The target is a thioredoxin-like fold domain-containing protein from Actinomycetota, and the binder is a nanobody; each chain is numbered sequentially from its first residue.

Target sequence: MRVKLFYKDTCPRCPAAKKLVEETGNVEYFNIDEVEGLSEATYYGVMATPSIMVVDDNNNPLKAWLGEVPSEEEYGKWV

Starting binder sequence, the first reference: QVQLVESGGGSVQAGGSLRLSCAASGNTSSIAVVGWFRQAPGKEREGVAALLIRIGFPYYADSVKGRFTVSLDNAKNTVYLQMNSLKPEDTALYYCAAGAVIRDGPFFALSNFAYWGQGTQVTVSA

The predicted pose of the binder on its target:
Amino acid sequence: MRVKLFYKDTCPRCPAAKKLVEETGNVEYFNIDEVEGLSEATYYGVMATPSIMVVDDNNNPLKAWLGEVPSEEEYGKWV
Amino acid sequence: QVQLVESGGGSVQAGGSLRLSCAASGNTSSIAVVGWFRQAPGKEREGVAALLIRIGFPYYADSVKGRFTVSLDNAKNTVYLQMNSLKPEDTALYYCAAGAVIRDGPFFALSNFAYWGQGTQVTVSA
């Protein structure tokens, strides 16, 4: 199980999303202000920041919070 | 370069079902998201459901979770919105939209979607 975080440097809610996921042991960070992060977000259709996607080991999506930051309780149910 | 045409709207009694279709033409390989929006008279257009096309992942507004299902027929380049357990409050003009812009903010912000269909009317009577 892996977590993908999509963010921007100027995004006001993105610091809260980073803090939420930081204790998860397997997080990939995608800055959409950079080419690689933008390419990943565009491919998956992640059109909002912050966005959090939980994927299995085969990269299949299990859960997403798109353009929102879930509570710690809700996040914990999936991670 | 992408055209979207909705169909399948109509009138049903509360508790009924309808399936809306959004047929896409043009360069459909460039489409990463198809969304469904609705607008009731005198209200603002609101997001209902979306499909992240390349990973097959649906995303729903809270008001329709468990009642509406979005799916893709890739051979026909058509996204469906299956609407079950319809309520009078679901009465609206339903629009298909395709995304183009990544922004800070809500996923269903209208400005995130560059391409729009003309809308199809859904009317749910008590």

Every structure described here, and every gain, loss or neutral effect, is a computational estimate, not a measurement.

Consider I102D, a substitution in CDR3 of the binder. Relative to the reference, the predicted affinity for the target is greatly lowered, so I102 stays. In the reference, I102 packs against I32, A41 and M47 of the target. D102 keeps only a slight contact with M47, and nearby the R103 backbone loses its hydrogen bond with the backbone of M47. The likely reason is that a charged side chain is poorly suited to a greasy pocket.

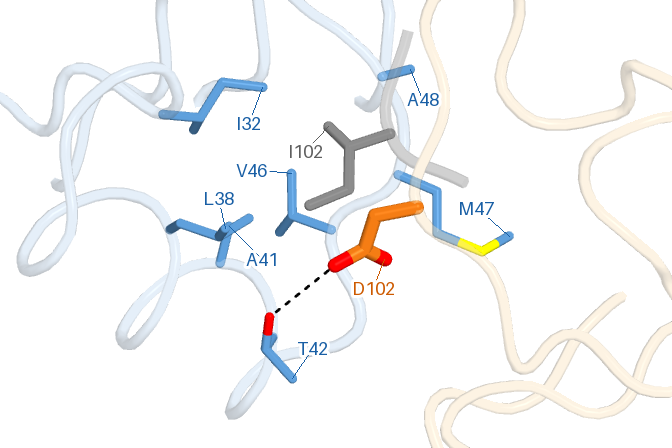
Close-up of I102D, with the old side chain in gray, the new one in orange and target residues including I32, A41 and M47 in blue. The close-ups each come from a single predicted structure, whose polar contacts are dashed; only those that persist from model to model count as bonds in the text.

The I55V variant, changed in CDR2, looks like a better binder than the reference in the model, by a plain margin, and it becomes the new reference. I55 packs on Y44, M53 and P61 of the target; V55 gives up M53, keeps Y44 and P61, and adds Y43. Valine is one carbon shorter but equally hydrophobic, and that smaller size may suit the two tyrosines and the proline better.

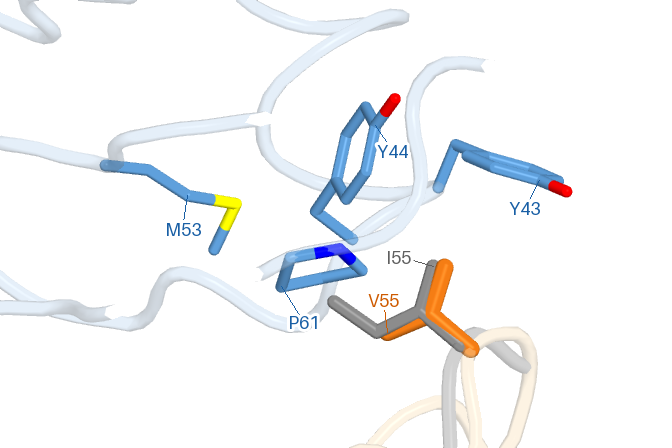
Close-up of I55V beside target residues Y43, Y44, M53 and P61.

If D104V is made in CDR3, the binder is expected to bind the target much worse, and the reference keeps D104. That aspartate packs on C11 of the target, whereas V104 makes only a slight contact with A48. The whole binder also shifts: V101 gains packing on G45 and M47, while V33 loses M47, L52 loses L66, and the Y59 side chain loses its hydrogen bond to the backbone of L66. Losing the negative charge may be what this site tolerates badly.

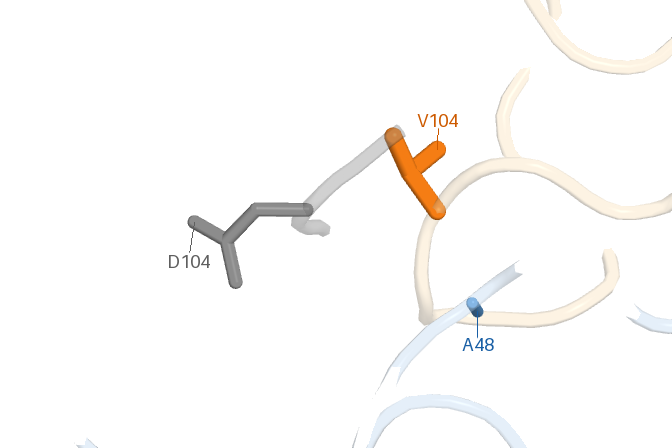
Close-up of D104V, with the old binder laid onto the new pose and target residue A48 shown.

It is R54I/F57L/V101L whose consequences are reported next: predicted binding worsens severely, and the reference is unchanged. In the reference, the R54 side chain hydrogen-bonds to the backbone of T42 and packs on Y43, F57 covers P61, L62, K63 and A64, and V101 only grazes M47. The model settles on no reliable placement for the variant, so its new contacts cannot be read. Isoleucine cannot make a side-chain hydrogen bond, which may contribute, but the three changes are not separated.

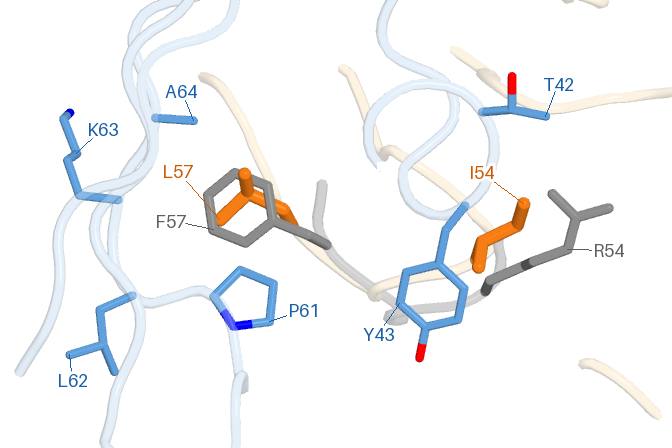
Close-up of R54I and F57L near target residues T42, Y43, P61, L62, K63 and A64.

Consider A32S/V33S/D104L, which alters two neighbors in CDR1 and one residue in CDR3. Relative to the reference, the computed affinity is greatly lowered, and none of the three is kept. Before the change, A32 lies lightly against T42 and G45, V33 packs on M47, and D104 packs on C11. Again the variant has no dependable modeled position. Serine is more polar than valine and leucine lacks aspartate's charge, so either could hurt, but the trial cannot say which does.

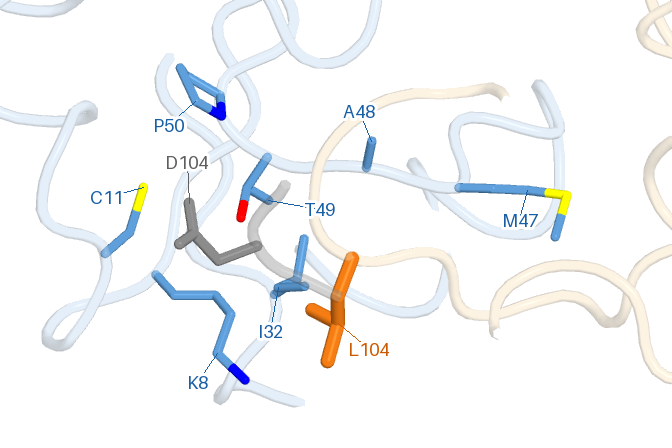
Close-up of D104L, with the variant laid onto the earlier design's pose and target residues including K8, C11 and T49 shown.

The L52Y/R54M/P106D variant looks like a far worse binder than the reference by prediction, and it is set aside. L52 and R54 belong to CDR2, P106 to CDR3. In the reference, L52 packs on L66, R54 bonds through its side chain to the T42 backbone and rests on Y43, and P106 lightly touches R13, A48 and G67. The variant's own contacts are too uncertain to interpret. Methionine cannot replace arginine's charge or its hydrogen bond, one possible cause among three.

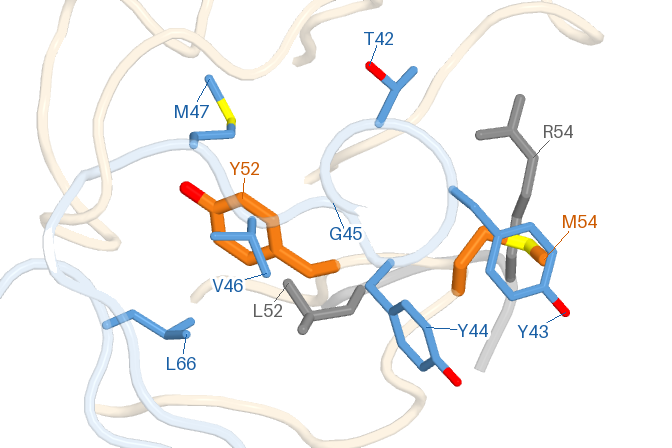
Close-up of L52Y and R54M, with the variant laid onto the earlier design's pose and target residues including T42, Y43 and L66 shown.

If V33A/A100G/I102V is made, the binder is predicted to bind the target better, by a plain margin, and all three substitutions enter the reference. A33 still packs on M47, and G100 touches M47 as slightly as A100 did. V102 stays on I32, M47 and A48, exchanging A41 for L38. Elsewhere L52 regains G45, while R54 loses its hydrogen bond to the T42 backbone. All three side chains become smaller but none becomes polar, which may ease the fit around M47; the gain cannot be assigned to any one of them.

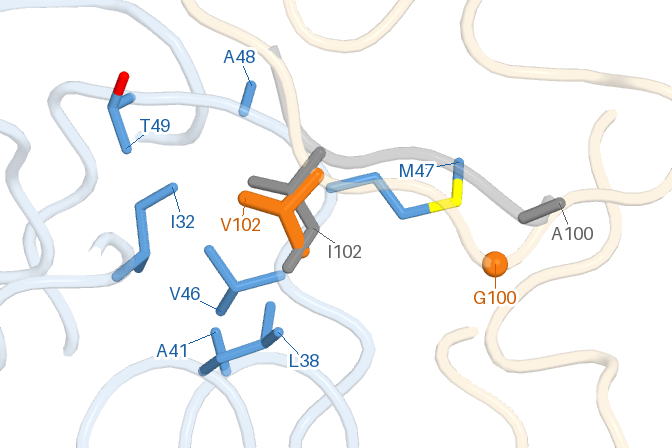
Close-up of A100G and I102V near target residues including I32, L38, A41, M47 and A48.

It is R54K, a single change in CDR2, whose consequences are reported here: predicted binding holds at about the same level, and the reference keeps R54. Both the arginine and the lysine pack on Y43. Each is long and positively charged, which probably explains why the exchange matters so little.

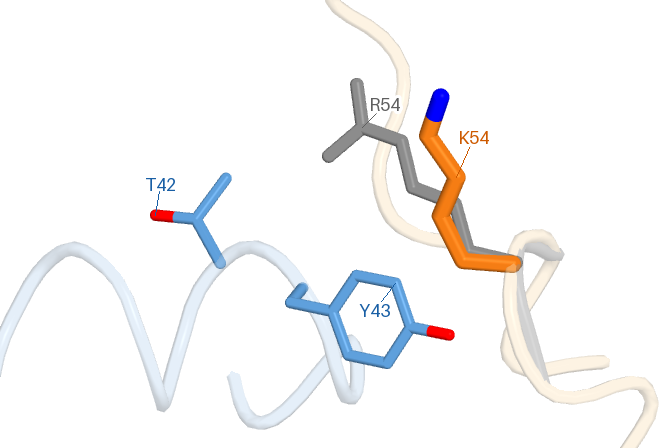
Close-up of R54K beside target residues T42 and Y43.

Consider R103L/F107Q/N112G, all in CDR3. Relative to the reference, the modeled affinity is greatly lowered, and the reference stands. R103 pairs backbone to backbone with M47 and T49, F107 packs on M47 and L66, and the N112 side chain hydrogen-bonds to the backbone of M47. No trustworthy placement emerges for the variant. Glycine has no side chain with which to make the N112 bond, and glutamine is more polar than phenylalanine; either loss may matter, though neither is isolated.

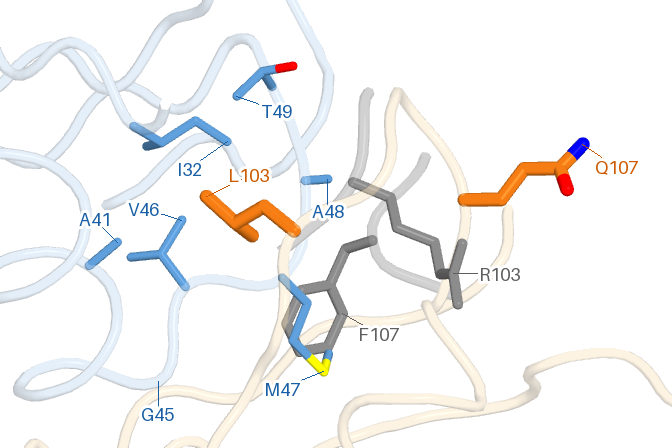
Close-up of R103L and F107Q near target residues including G45, M47, A48 and T49.

The L52F/R103L/F113Y variant looks like a far worse binder than the reference, again by prediction, and is not carried forward. L52 now packs on Y44, G45 and L66, R103 holds M47 and T49 through its backbone, and F113 packs on M47. The variant's position is unresolved, so the contacts do not explain the drop. Phenylalanine is bulkier than leucine and may crowd position 52, but that is only one candidate.

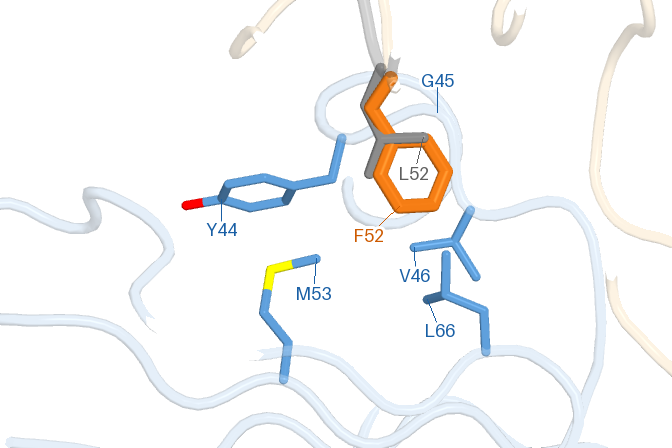
Close-up of L52F near target residues Y44, G45, V46, M53 and L66.

If V55F/V102D/F113I is made, the binder is expected to bind the target much worse, and the reference remains as it was. F55 keeps the contacts of V55 with Y43, Y44 and P61. D102, by contrast, only brushes I32 and M47, where V102 packed on I32, L38, M47 and A48, and I113 loses the steady contact F113 had with M47. R54 gains a side-chain hydrogen bond to the Y43 backbone, but the R103 backbone loses its bond with M47. The charge placed in the hydrophobic pocket is a likely contributor, as it was for I102D.

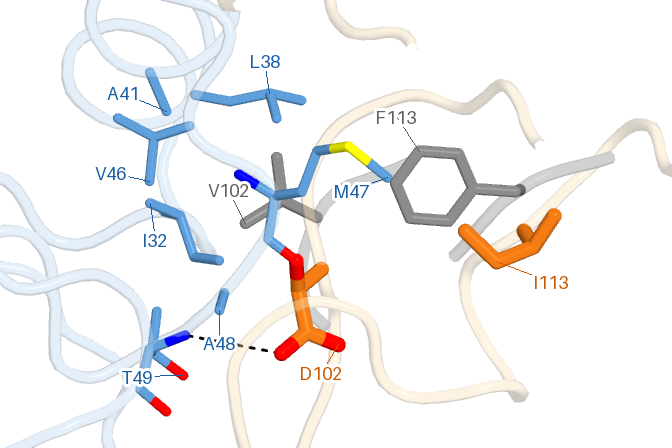
Close-up of V102D and F113I near target residues including I32, L38, M47 and A48.

It is Y59F/P106R/F107M whose consequences are reported here: predicted binding worsens severely, and the three original residues stay. The Y59 side chain hydrogen-bonds to the L66 backbone and to E68 while packing on L66; F59 keeps only the packing. R106 makes no steady contact, and M107 retains just a slight touch on L66. The binder also shifts, with L52 leaving Y44 and G45 for V46 and A33 losing M47. Phenylalanine lacks tyrosine's hydroxyl, which accounts for the missing hydrogen bonds but not necessarily for the whole decline.

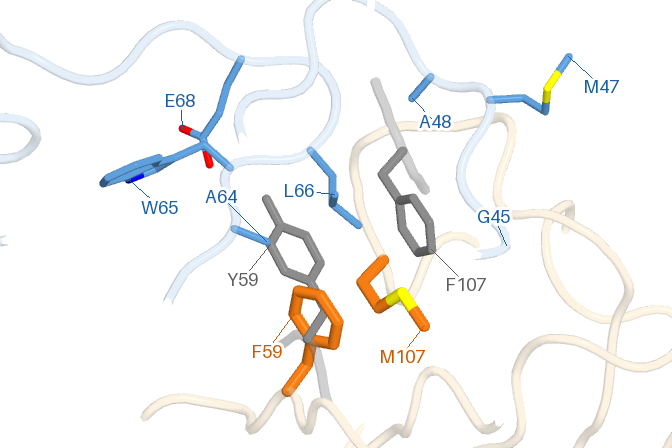
Close-up of Y59F and F107M near target residues including M47, L66 and E68.

Consider L52M, a lone substitution in CDR2. Relative to the reference, the predicted affinity is lowered, plainly but not drastically, and L52 is retained. M52 packs on Y44, G45 and L66, just as L52 does, so the contacts do not explain the loss. Methionine's more flexible chain may be harder to hold in place.

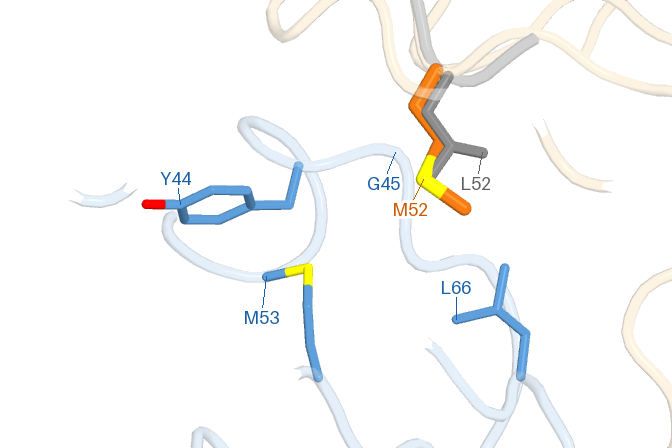
Close-up of L52M near target residues Y44, G45, M53 and L66.

The F57V variant looks like a far worse binder than the reference in the model, and F57 stays. This CDR2 phenylalanine spreads over P61, L62, K63 and A64; V57 reaches only P61. A32 gains packing on G45, and the binder's K65 no longer sits close to the like-charged K63 of the target, yet neither change makes up the deficit. Valine is probably too small to cover this patch.

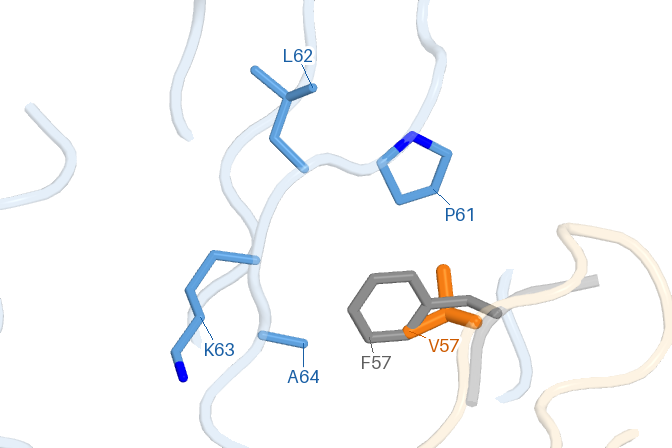
Close-up of F57V near target residues P61, L62, K63 and A64.

If F57M/V102A/G105Q is made, the binder is predicted to bind the target much worse, and the reference is kept. M57 holds P61, K63 and A64 but loses L62. A102 packs on M47 alone, leaving I32, L38 and A48. Q105 loses the backbone-to-backbone hydrogen bond that G105 makes with T49 and only lightly touches M47, A48 and T49. Alanine is likely too small for the pocket that V102 fills, though the other two changes may share the blame.

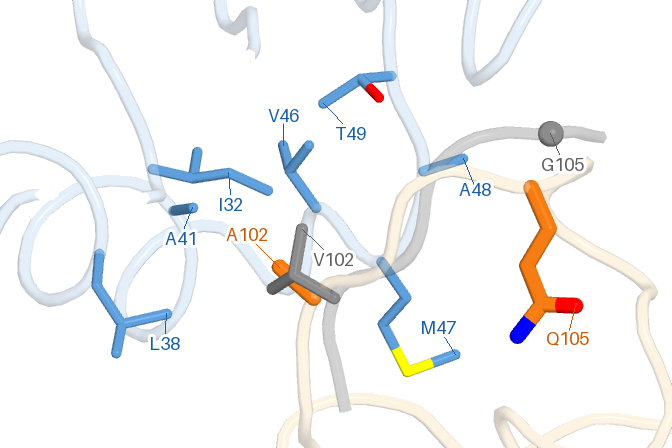
Close-up of V102A and G105Q near target residues including I32, L38, M47 and T49.

It is G99M, in CDR3, whose consequences are reported here: predicted binding worsens severely, and G99 stays. G99 only grazes M47, while M99 packs on it, and F107 gains A48. In exchange, A33 loses M47, L52 loses G45 and V102 loses L38. A large side chain where there was none probably crowds its neighbors, costing more than its own contact returns.

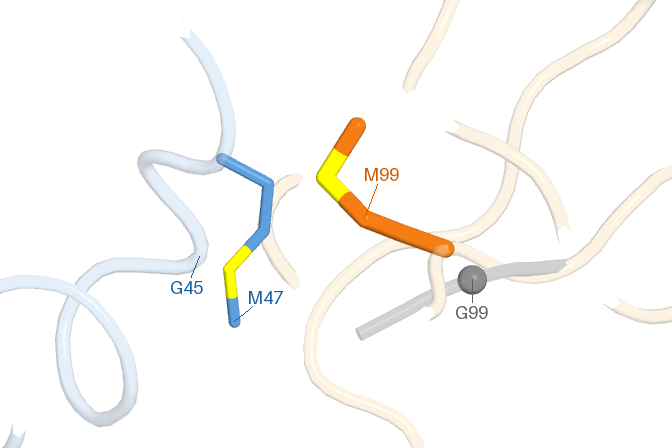
Close-up of G99M near target residues G45 and M47.

Consider A33V/V102I/S111D, which returns two positions to their starting residues and adds a charge at a third. Relative to the reference, the computed affinity is neither raised nor lowered appreciably, so the reference does not change. V33 packs on G45 as well as M47, and I102 gives up L38 but adds A41 and V46. The R54 side chain gains hydrogen bonds to the backbones of T42 and Y43, and the G105 backbone gains one to R13. Against this, L52 loses Y44 and G45, and V55 loses Y43. Position 111 has no steady target contact either way. The gains and losses may simply offset.

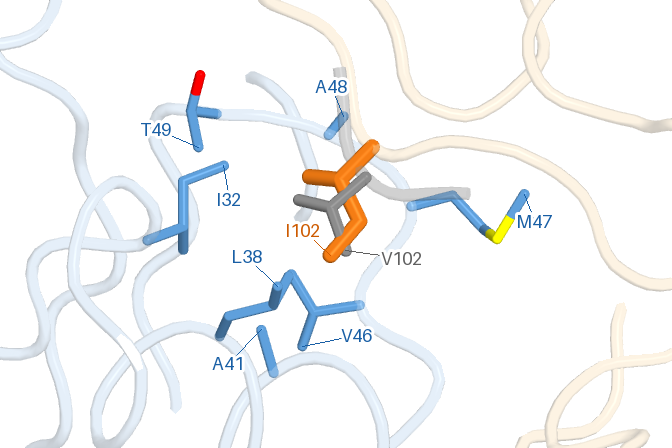
Close-up of V102I near target residues including I32, L38, A41, V46 and M47.

The L52A/R54K/G100E variant looks like a far worse binder than the reference by prediction, and it is not adopted. A52 keeps Y44 but loses G45 and L66. K54 packs on T42 and Y43, and E100 touches M47 no more firmly than G100. A32 gains T42 and M47, yet F57 is left with only P61. R54K alone was neutral, so suspicion falls on the other two; alanine is probably too small to fill leucine's place.

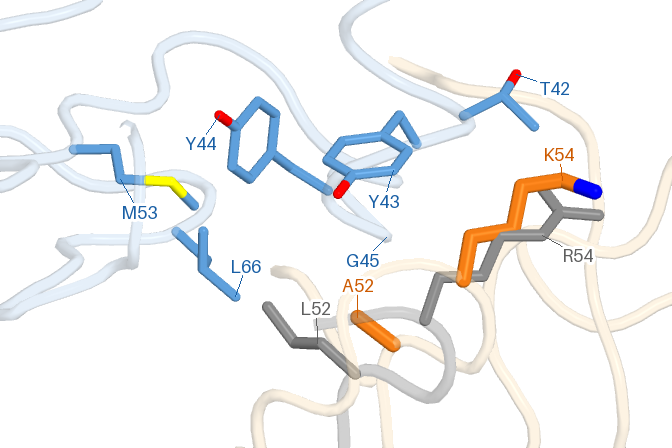
Close-up of L52A and R54K near target residues including T42, Y43, Y44, G45 and L66.

If D104W is made, the binder is expected to bind the target much worse, and D104 remains. W104 keeps C11 and adds K8 and P12, while L52 loses G45 and V102 loses A48. More contact does not help here. Tryptophan is far larger than aspartate and uncharged, and either difference may be to blame.

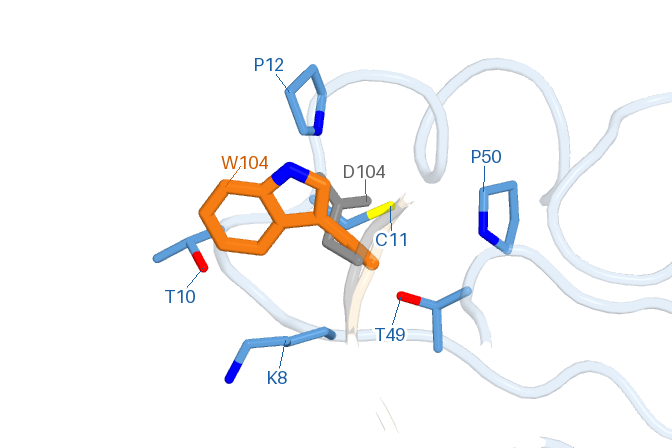
Close-up of D104W near target residues K8, T10, C11, P12, T49 and P50.

The overall best is therefore the reference set by V33A/A100G/I102V on top of I55V, and its predicted improvement over the starting binder is large.

Final binder sequence: QVQLVESGGGSVQAGGSLRLSCAASGNTSSIAAVGWFRQAPGKEREGVAALLIRVGFPYYADSVKGRFTVSLDNAKNTVYLQMNSLKPEDTALYYCAAGGVVRDGPFFALSNFAYWGQGTQVTVSA

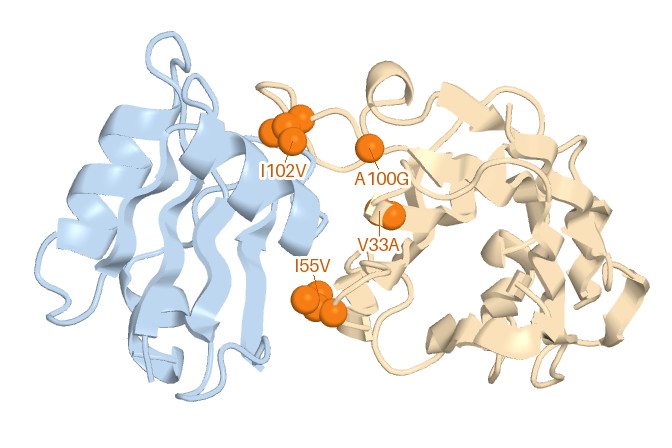
The whole final complex, with the target in pale blue, the binder in pale orange and the side chains that differ from the start as orange spheres.

The predictions favor a binder that meets this target with a mostly hydrophobic surface, closely fitted and anchored by a few hydrogen bonds. Position 102 faces the pocket of I32, L38, M47 and A48 and favors valine or isoleucine; aspartate alone is strongly disfavored, and alanine fares badly in company. Position 55 favors valine over isoleucine against Y43, Y44 and P61. Position 57 favors phenylalanine across P61 to A64, since valine alone is far worse and leucine and methionine appear only in failing combinations. Position 52 favors leucine: methionine alone is worse, and larger or smaller replacements fail alongside other changes.

Position 54 accepts arginine or lysine, while the uncharged replacements were tried only in failing groups. Position 104 favors aspartate near C11; valine and tryptophan each fail alone, and leucine fails in a group, so hydrophobic bulk is best avoided there even when it adds contacts. Position 99 favors glycine over methionine, and position 33 seems to accept alanine or valine beside M47.

The evidence is softer for Y59, R103, G105, F107, N112 and F113, which were changed only in groups. Their hydrogen bonds and aromatic packing around M47, T49, L66 and E68 are still features the predictions give reason to preserve. The broader lesson is to judge a substitution by how it fits its surroundings as well as by the contacts it adds.